The binder covers a largely β-stranded surface of a nucleoplasmin-like domain from Pentapetalae. Phenylalanine, leucine and valine side chains form a hydrophobic patch there, bordered by charged loops and the target's C-terminal tail.

Target sequence: MEFWGVEVKAGETFKVELEPGRYLHLSQATLGESKKKGNESVPIFLKFNDQKLVLGTLSPVNFPQISFDLVFEKEFELSHNWKNGSLYFCGYTSFMDDDEYP

The starting design is an 88-residue minibinder: SAESFDVDRENLKRLLDRFEAFAKALAASNPDIDLVEFGRYFSERKNSYFLRAAFRNRKTGKSMALEQQARRLPDGRFMPRPIRIFEA

A model of the two together, with the target as the first chain:
């Protein structure tokens, strides 16, 4: 089990690639430091299976972070439309085990 | 008579409600996807409930699913594992 984290800058799309037999647990998304004062809504975009989804919505004052309990076994992409800073994502990766479901 | 292990029905209901709420919130945040199937089944081999929600994109026809395993404990409660996202 290894810590995983990424910064996704304004206008950036980050592709998460997984080695065969590994999974990624997405645990949290957080707004970084803002360039401007504001409380704008910041959707988190997930692209999975060629579908772009809103996974959750952040805001600087009221909801600067959101927790997840999601496992990905295939590649996906993360992006956002916040112009005032980066989003930070964290979680962990590990190997899938045949005994994962005892 | 039922000599089987007790099931904590309130614990199970809370797990089902929480999973359903998440699945519905995902669909509500994404106008192009529909929650087209929602169900559960018990696996004797895994001693677990499996909760499943399937989604279909109205514009592309593509599918996606969420699945959560909840393992039965000796006291009849269920321990949920993280929600898996995958192609349906």
């Amino acid at each position: 089990m290894e810590f995983w984290g990424v910064e996704v800058k304004a206008g950036e799309t980050f592709k998460v690639e997984l080695e065969p037999g590994r999974y990624l647990h997405l645990s949290q998304a957080t707004l970084g430091e803002s360039k401007k004062k504001g409380n704008e809504s910041v959707p988190i975009f997930l692209k999975f299976n060629d579908q772009k989804l809103v996974l959750g919505t952040l805001s600087p004052v009221n909801f600067p972070q959101i927790s997840f309990d999601l496992v990905f076994e295939k590649e996906f992409e993360l992006s956002h439309n916040w112009k005032n800073g980066s989003l930070y994502f964290c979680g962990y990766t590990s190997f899938m085990d045949d005994d994962e479901y005892p | 008579s039922a000599e089987s292990f007790d099931v904590d029905r309130e614990n199970l209901k809370r797990l089902l409600d929480r999973f359903e709420a998440f699945a519905k919130a995902l669909a509500a945040s994404n106008p192009d996807i529909d929650l087209v199937e929602f169900g559960r089944y018990f696996s004797e081999r895994k001693n677990s409930y499996f909760l499943r929600a399937a989604f279909r994109n109205r514009k592309t026809g593509k599918s996606m699913a969420l699945e959560q395993q909840a393992r039965r404990l000796p006291d009849g409660r269920f321990m949920p594992r993280p929600i898996r996202i995958f192609e349906a």

All structures and outcomes here are computed, so each verdict reflects a prediction about the interface and not a measured affinity.

In the starting model, the binder's fifth strand pairs with the backbone of target Asp69 and Val71. Its first helix lies against target Val54 and Leu70, and its third strand meets target Phe48, Asp50, Gln51 and Leu53. Every mutation is in the binder, and each candidate is built on, and compared with, the best design so far.

The first candidate combines Leu26→Arg, Ser29→Asp and Ile85→Tyr, and its predicted affinity is much lower. The two helix mutations put charges beside hydrophobic target Val54. On the fifth strand, Tyr85 keeps target Phe72 and reaches target Leu46 and Leu70, but loses isoleucine's contact with target Phe48 and its backbone hydrogen bond to target Val71. Either the charges or the disturbed strand pairing could be responsible.

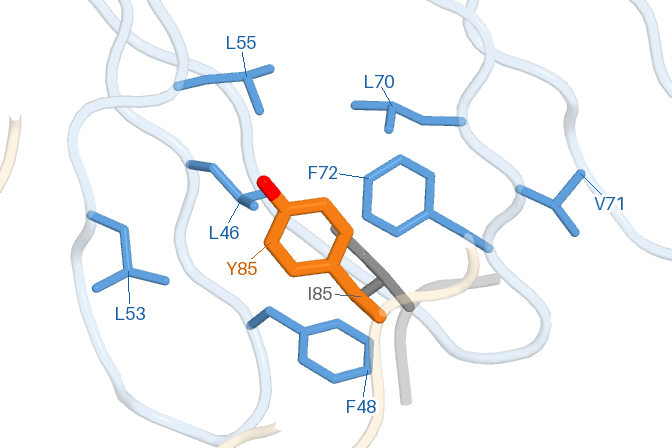
Ile85→Tyr is shown with the old side chain in gray, the new one in orange, and target residues, including Phe48, Leu70, Val71 and Phe72, in blue. These views use one predicted model apiece and draw its polar contacts as dashes; the text follows the consensus of the predictions, so the two can differ.

With Arg71→Lys and Pro82→Met, predicted affinity is lower. Binder Lys71, on the third strand, only grazes target Glu100. Met82 keeps the proline's contacts with target His25, Asp69 and Val71 and adds target Leu70, so the contacts do not explain the decline. Proline's rigid ring may help shape the loop leading into the fifth strand.

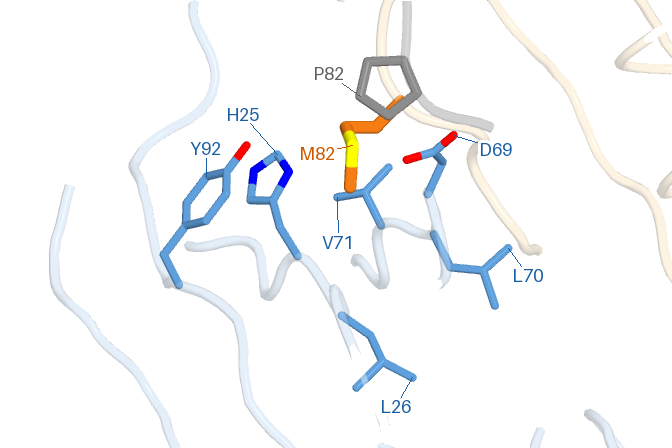
Pro82→Met is shown beside target His25, Asp69, Leu70 and Val71.

Lys46→Arg leaves predicted affinity about the same. This binder loop position gives up a faint contact with target Pro102, and binder Arg81 no longer rests on target Tyr101. Neither tail contact appears to contribute much, and the mutation is not kept.

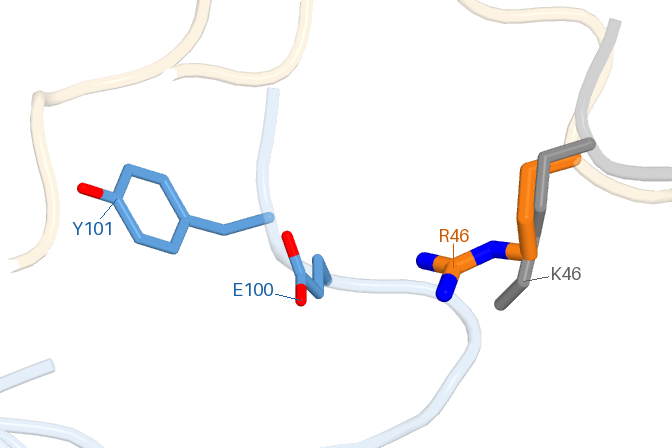
Lys46→Arg is shown with target Glu100 and Tyr101.

Ile85→Ala lowers predicted affinity. Alanine still touches target Phe48 and Phe72 and keeps the backbone hydrogen bond to target Val71. With the same partners in place, the likely cause is size: a methyl group buries less of the two aromatic rings than a branched isoleucine does.

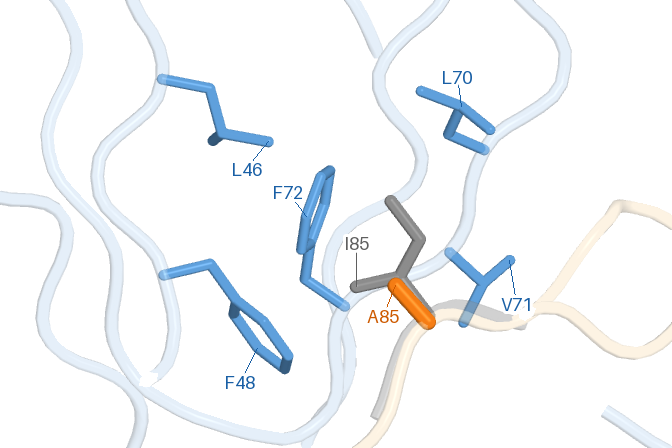
Ile85→Ala is shown among target Phe48, Leu70, Val71 and Phe72.

Predicted affinity for Arg84→Glu is also lower. On the fifth strand, arginine forms a salt bridge with target Glu73 and lies against target Tyr101. Glutamate touches target Val71 instead and places a negative charge near that same Glu73, probably turning attraction into repulsion. Binder Pro82 also loses contact with target His25.

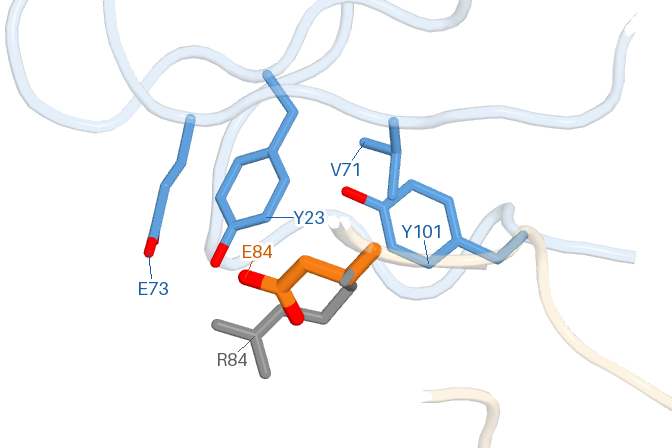
Arg84→Glu is shown with target Tyr23, Val71, Glu73 and Tyr101.

Together, Leu26→Gln, Asn30→Arg and Ile85→Ala give a much lower predicted affinity. Gln26 takes up a hydrogen bond to the backbone of target Val54, while Arg30, in the loop after the helix, leaves target Leu53 and Val54 for the backbone of target Lys52. Binder Phe22, Ser29 and Ile33 all lose their hydrophobic partners, although the third strand gains contacts with target Gln51. Ala85 alone costs less, which suggests that the rearrangement around the helix adds to the loss.

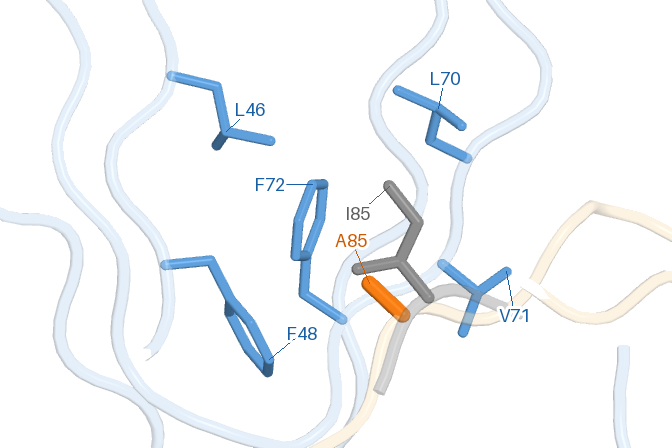
Ile85→Ala is shown with target Leu46, Phe48, Leu70 and Phe72.

The candidate carrying Asn57→Thr and Lys62→Leu has a lower predicted affinity. Thr57 preserves the second strand's hydrogen bond to target Gln51. On the third strand, Leu62 gives up lysine's salt bridge with target Asp50 and its contact with target Gln51, and only brushes target Asn49. The missing charge pair is the likelier cause, though neither mutation is tested alone.

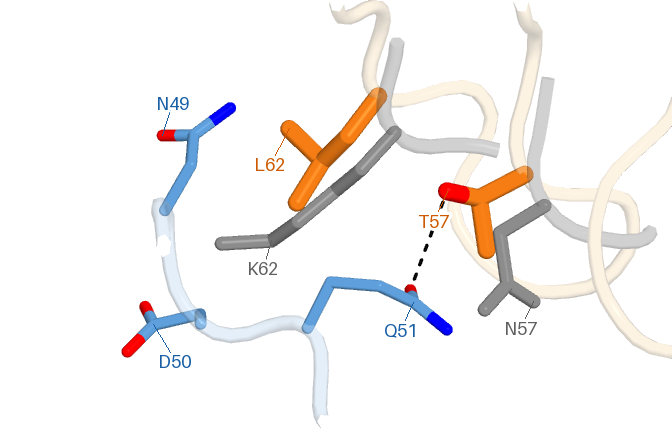
Lys62→Leu and Asn57→Thr are shown near target Asn49, Asp50 and Gln51.

After Glu87→Leu, predicted affinity is lower. This fifth-strand position stays against target Asn49 and gains target Phe48, but can no longer form a salt bridge with target Lys74. The added hydrophobic contact apparently does not repay the lost charge pair.

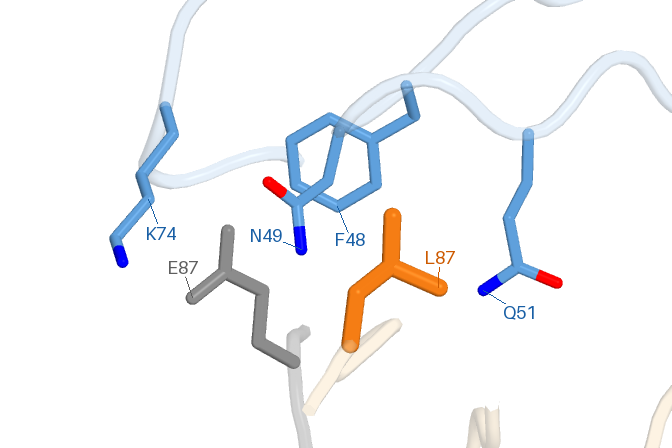
Glu87→Leu is shown with target Phe48, Asn49, Gln51 and Lys74.

Ser63→Lys makes no appreciable difference to predicted affinity. The third-strand serine skims target Asn49 and Gln51, and lysine skims only the latter. The new charge finds no partner, and the mutation is not carried forward.

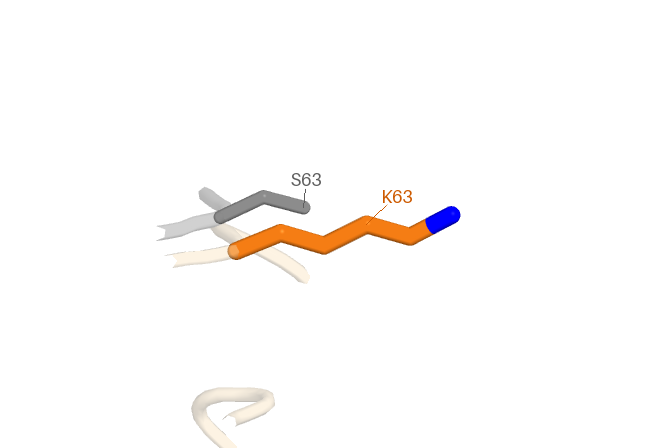
Ser63→Lys is shown with no target residue close enough to be drawn.

Pairing Ile83→Tyr with Glu87→Met yields a lower predicted affinity. Tyr83 retains isoleucine's backbone hydrogen bonds to target Asp69 and Val71 and its contact with target Leu70. Met87 still meets target Asn49 but loses the salt bridge to target Lys74. This echoes the leucine result at position 87, although a cost from the tyrosine cannot be excluded.

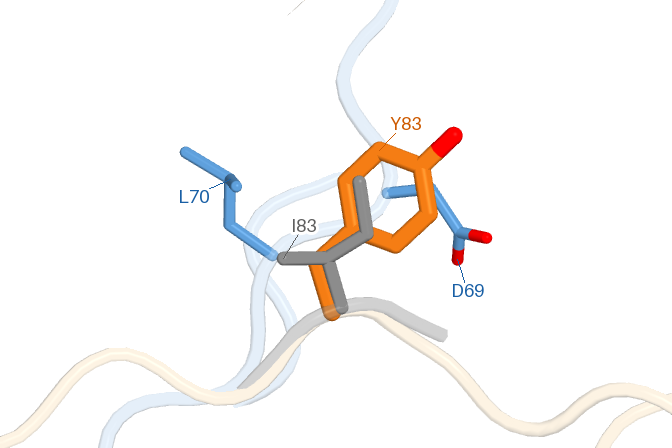
Ile83→Tyr is shown beside target Asp69 and Leu70.

With Ala2→Pro and Met64→Ile, predicted affinity is higher, and this candidate replaces the starting design as the best design so far. Position 2, at the start of the helix, has no lasting target contact in either form. On the third strand, Ile64 keeps methionine's contacts with target Phe48 and Leu53 and adds target Gln51. A β-branched side chain suits a strand and is less flexible than methionine, so Ile64 is a plausible source of the gain, but its effect is not separated from that of Pro2.

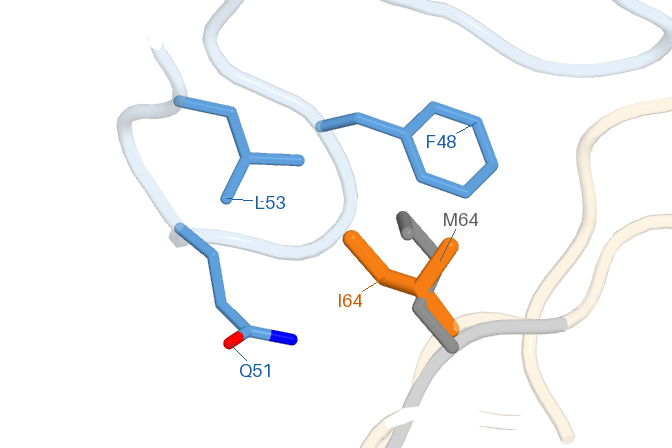
Met64→Ile is shown against target Phe48, Gln51 and Leu53.

Asn30→Asp moves predicted affinity higher again and is kept. The loop asparagine touches target Leu53 and hydrogen-bonds to the backbone of target Val54, whereas aspartate makes no stable target contact. Binder Ser29 now supplies both interactions, and binder Leu26 settles against target Leu55. Binder Ile33 loses target Leu53, and binder Asn57 and Lys62 lose contacts with target Gln51. The benefit therefore seems indirect, perhaps a better seating of the helix, which the earlier candidate containing Arg30 does not show.

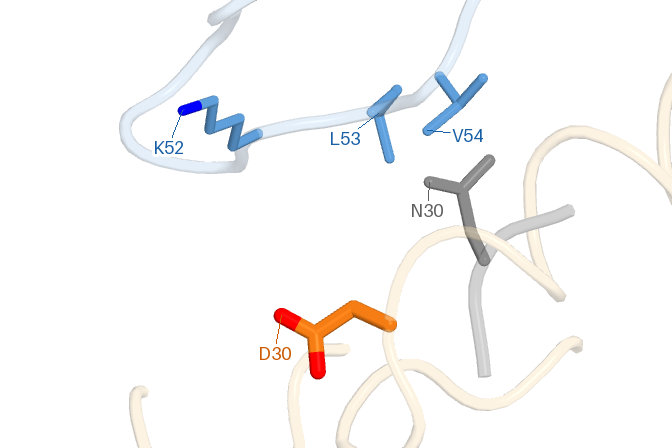
Asn30→Asp is shown with target Lys52, Leu53 and Val54.

For Phe55→Tyr with Ser63→Asn, predicted affinity is much lower. Position 55, on the second strand, has no regular target contact before or after, and position 63 keeps the backbone hydrogen bond it now makes to target Asn49. Binder Leu26 even gains target Leu53. The contacts do not account for this large loss.

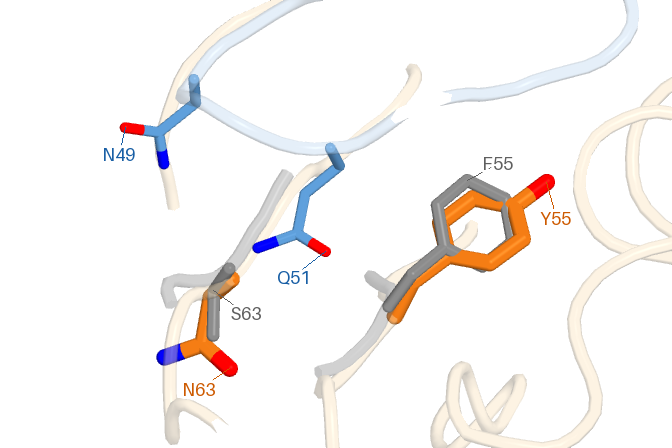
Ser63→Asn and Phe55→Tyr are shown with target Asn49 and Gln51.

Phe50→Ile, Phe55→Leu and Pro80→Ala together give a higher predicted affinity, and all three are carried forward. On the second strand, Ile50 gives up phenylalanine's contact with target Pro102, which binder Arg84 picks up, and Leu55 lightly touches target Gln51. Position 80, on the fourth strand, remains without a target partner. These modest changes single out no mutation, and the gain may partly reflect packing within the binder.

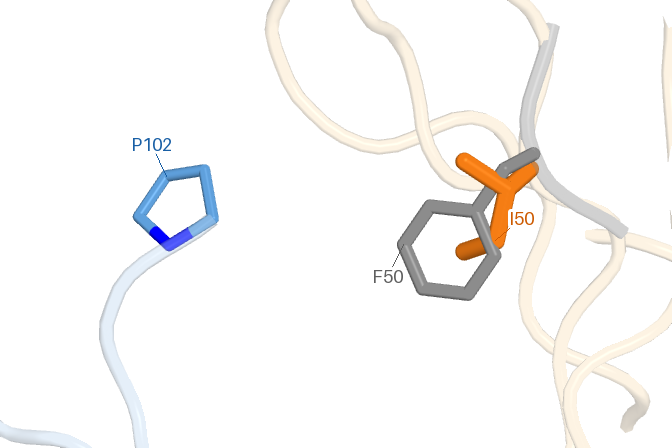
Phe50→Ile is shown with target Pro102.

Introducing Arg84→Leu and Glu87→Tyr lowers predicted affinity. Leu84 lies against target Val71 and Tyr101, and Tyr87 against target Phe48, Asn49 and Lys74, but the salt bridges to target Glu73 and Lys74 are gone. Binder Phe86 gains target Glu73, while binder Pro82 loses target His25. As before, packing seems a poor substitute for complementary charge on this strand.

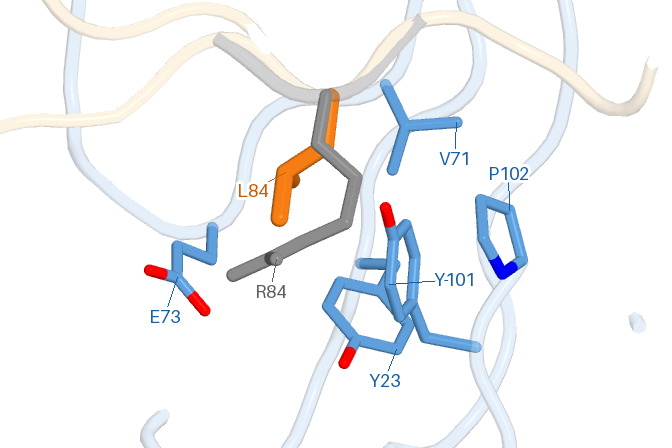
Arg84→Leu is shown among target Val71, Glu73, Tyr101 and Pro102.

The candidate with Glu3→Asp and Lys46→Arg is essentially unchanged in predicted affinity and is not kept. Both mutations preserve charge, and neither the helix position nor the loop position engages the target before or after.

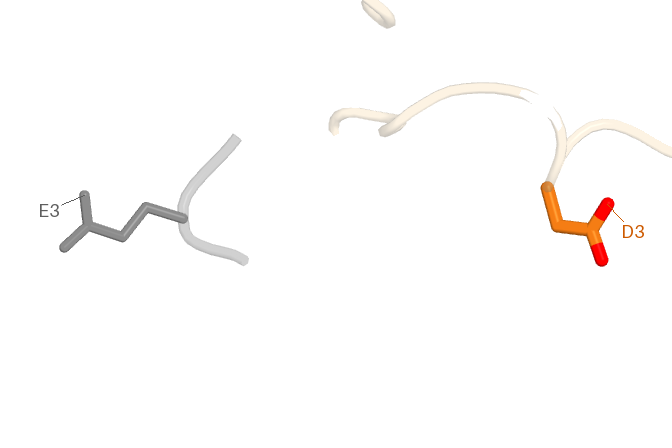
Glu3→Asp is shown with the old binder laid onto the new pose and no target residue near enough to be drawn.

With Leu55→Asn, Asn57→Tyr and Ile85→Asn, predicted affinity is much lower. The binder cannot be placed reliably on the target, so its new contacts are unknown. Beforehand, Leu55 and Asn57 only graze target Gln51, whereas Ile85 sits among target Phe48, Leu70 and Phe72. A polar amide would be costly to bury there, although the second-strand mutations may also disturb the binder's fold.

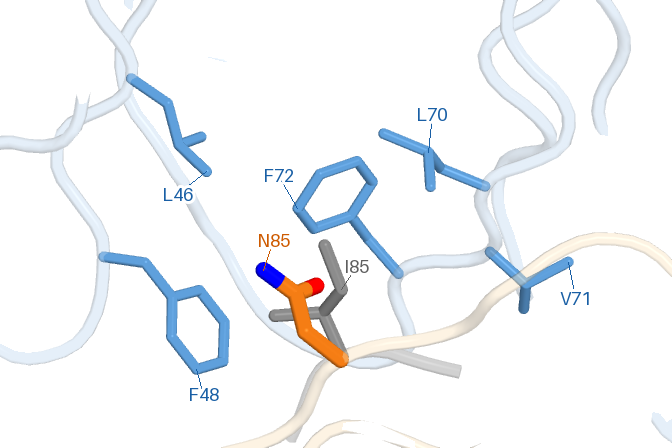
Ile85→Asn is shown with the variant laid onto the earlier design's pose, beside target Phe48, Leu70, Val71 and Phe72.

Combining Ile64→Phe, Arg81→Asn and Pro82→Ile also leaves predicted affinity far lower. Phe64 keeps target Phe48 and Leu53 but loses target Gln51. Asn81 lacks arginine's hydrogen bond to the backbone of target Glu100, and Ile82 loses proline's contacts with target Asp69 and Pro102. Binder Arg84 and Ile85 also part from target Pro102 and Leu70, respectively, suggesting a disturbance that spreads along the fifth strand.

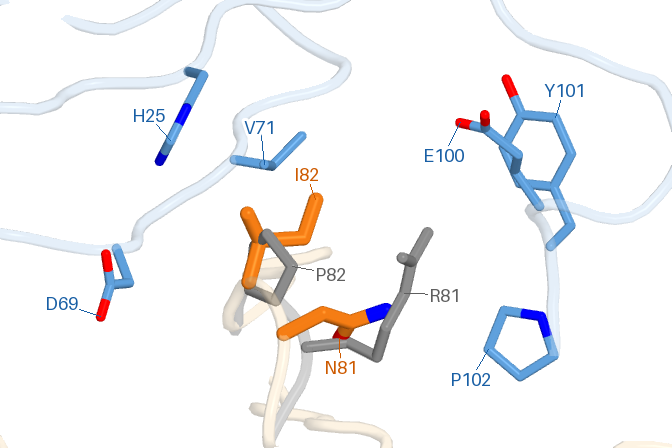
Pro82→Ile and Arg81→Asn are shown with target His25, Asp69, Val71, Glu100 and Pro102.

Gln69→Ala holds predicted affinity about level and is not adopted. This third-strand position loses a marginal contact with target Pro102. Binder Arg81 gains a salt bridge with target Glu100, while binder Arg84 comes off target Val71, changes that may be minor or may cancel.

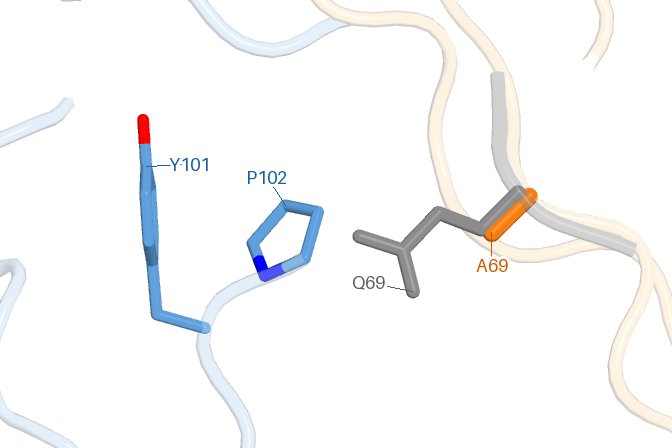
Gln69→Ala is shown near target Tyr101 and Pro102.

The best design overall carries Ala2→Pro, Asn30→Asp, Phe50→Ile, Phe55→Leu, Met64→Ile and Pro80→Ala. Its predicted affinity is much higher than that of the starting design, and its interface is modelled with confidence.

Final sequence: SPESFDVDRENLKRLLDRFEAFAKALAASDPDIDLVEFGRYFSERKNSYILRAALRNRKTGKSIALEQQARRLPDGRFMARPIRIFEA

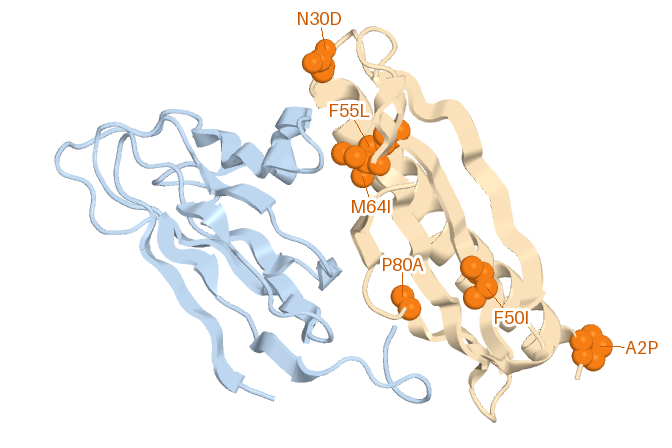
The whole final complex is shown with the target in pale blue, the binder in pale orange, and the side chains that differ from the start as orange spheres.

Against this target, the predictions favor a binder strand that pairs, through positions 83 and 85, with the backbone of target Asp69 and Val71. They favor branched hydrophobic side chains over the central patch, with binder Ile85 on target Phe48, Leu70 and Phe72, and binder Ile64 on target Phe48 and Leu53. Complementary charges belong at the rim, where binder Lys62, Arg84 and Glu87 face target Asp50, Glu73 and Lys74, respectively. In the favored helix arrangement, binder Phe22 and Leu26 cover target leucines and binder Ser29 hydrogen-bonds to the backbone of target Val54, with aspartate following at position 30.

The predictions disfavor shrinking binder Ile85 and reversing or removing the rim charges, even in exchange for extra hydrophobic contact. Less certainly, because the evidence comes from combined mutations, they also disfavor a polar or aromatic residue at binder position 85, an aromatic one at 64, charges at 26 and 29, polar groups at 55, and the replacement of Pro82.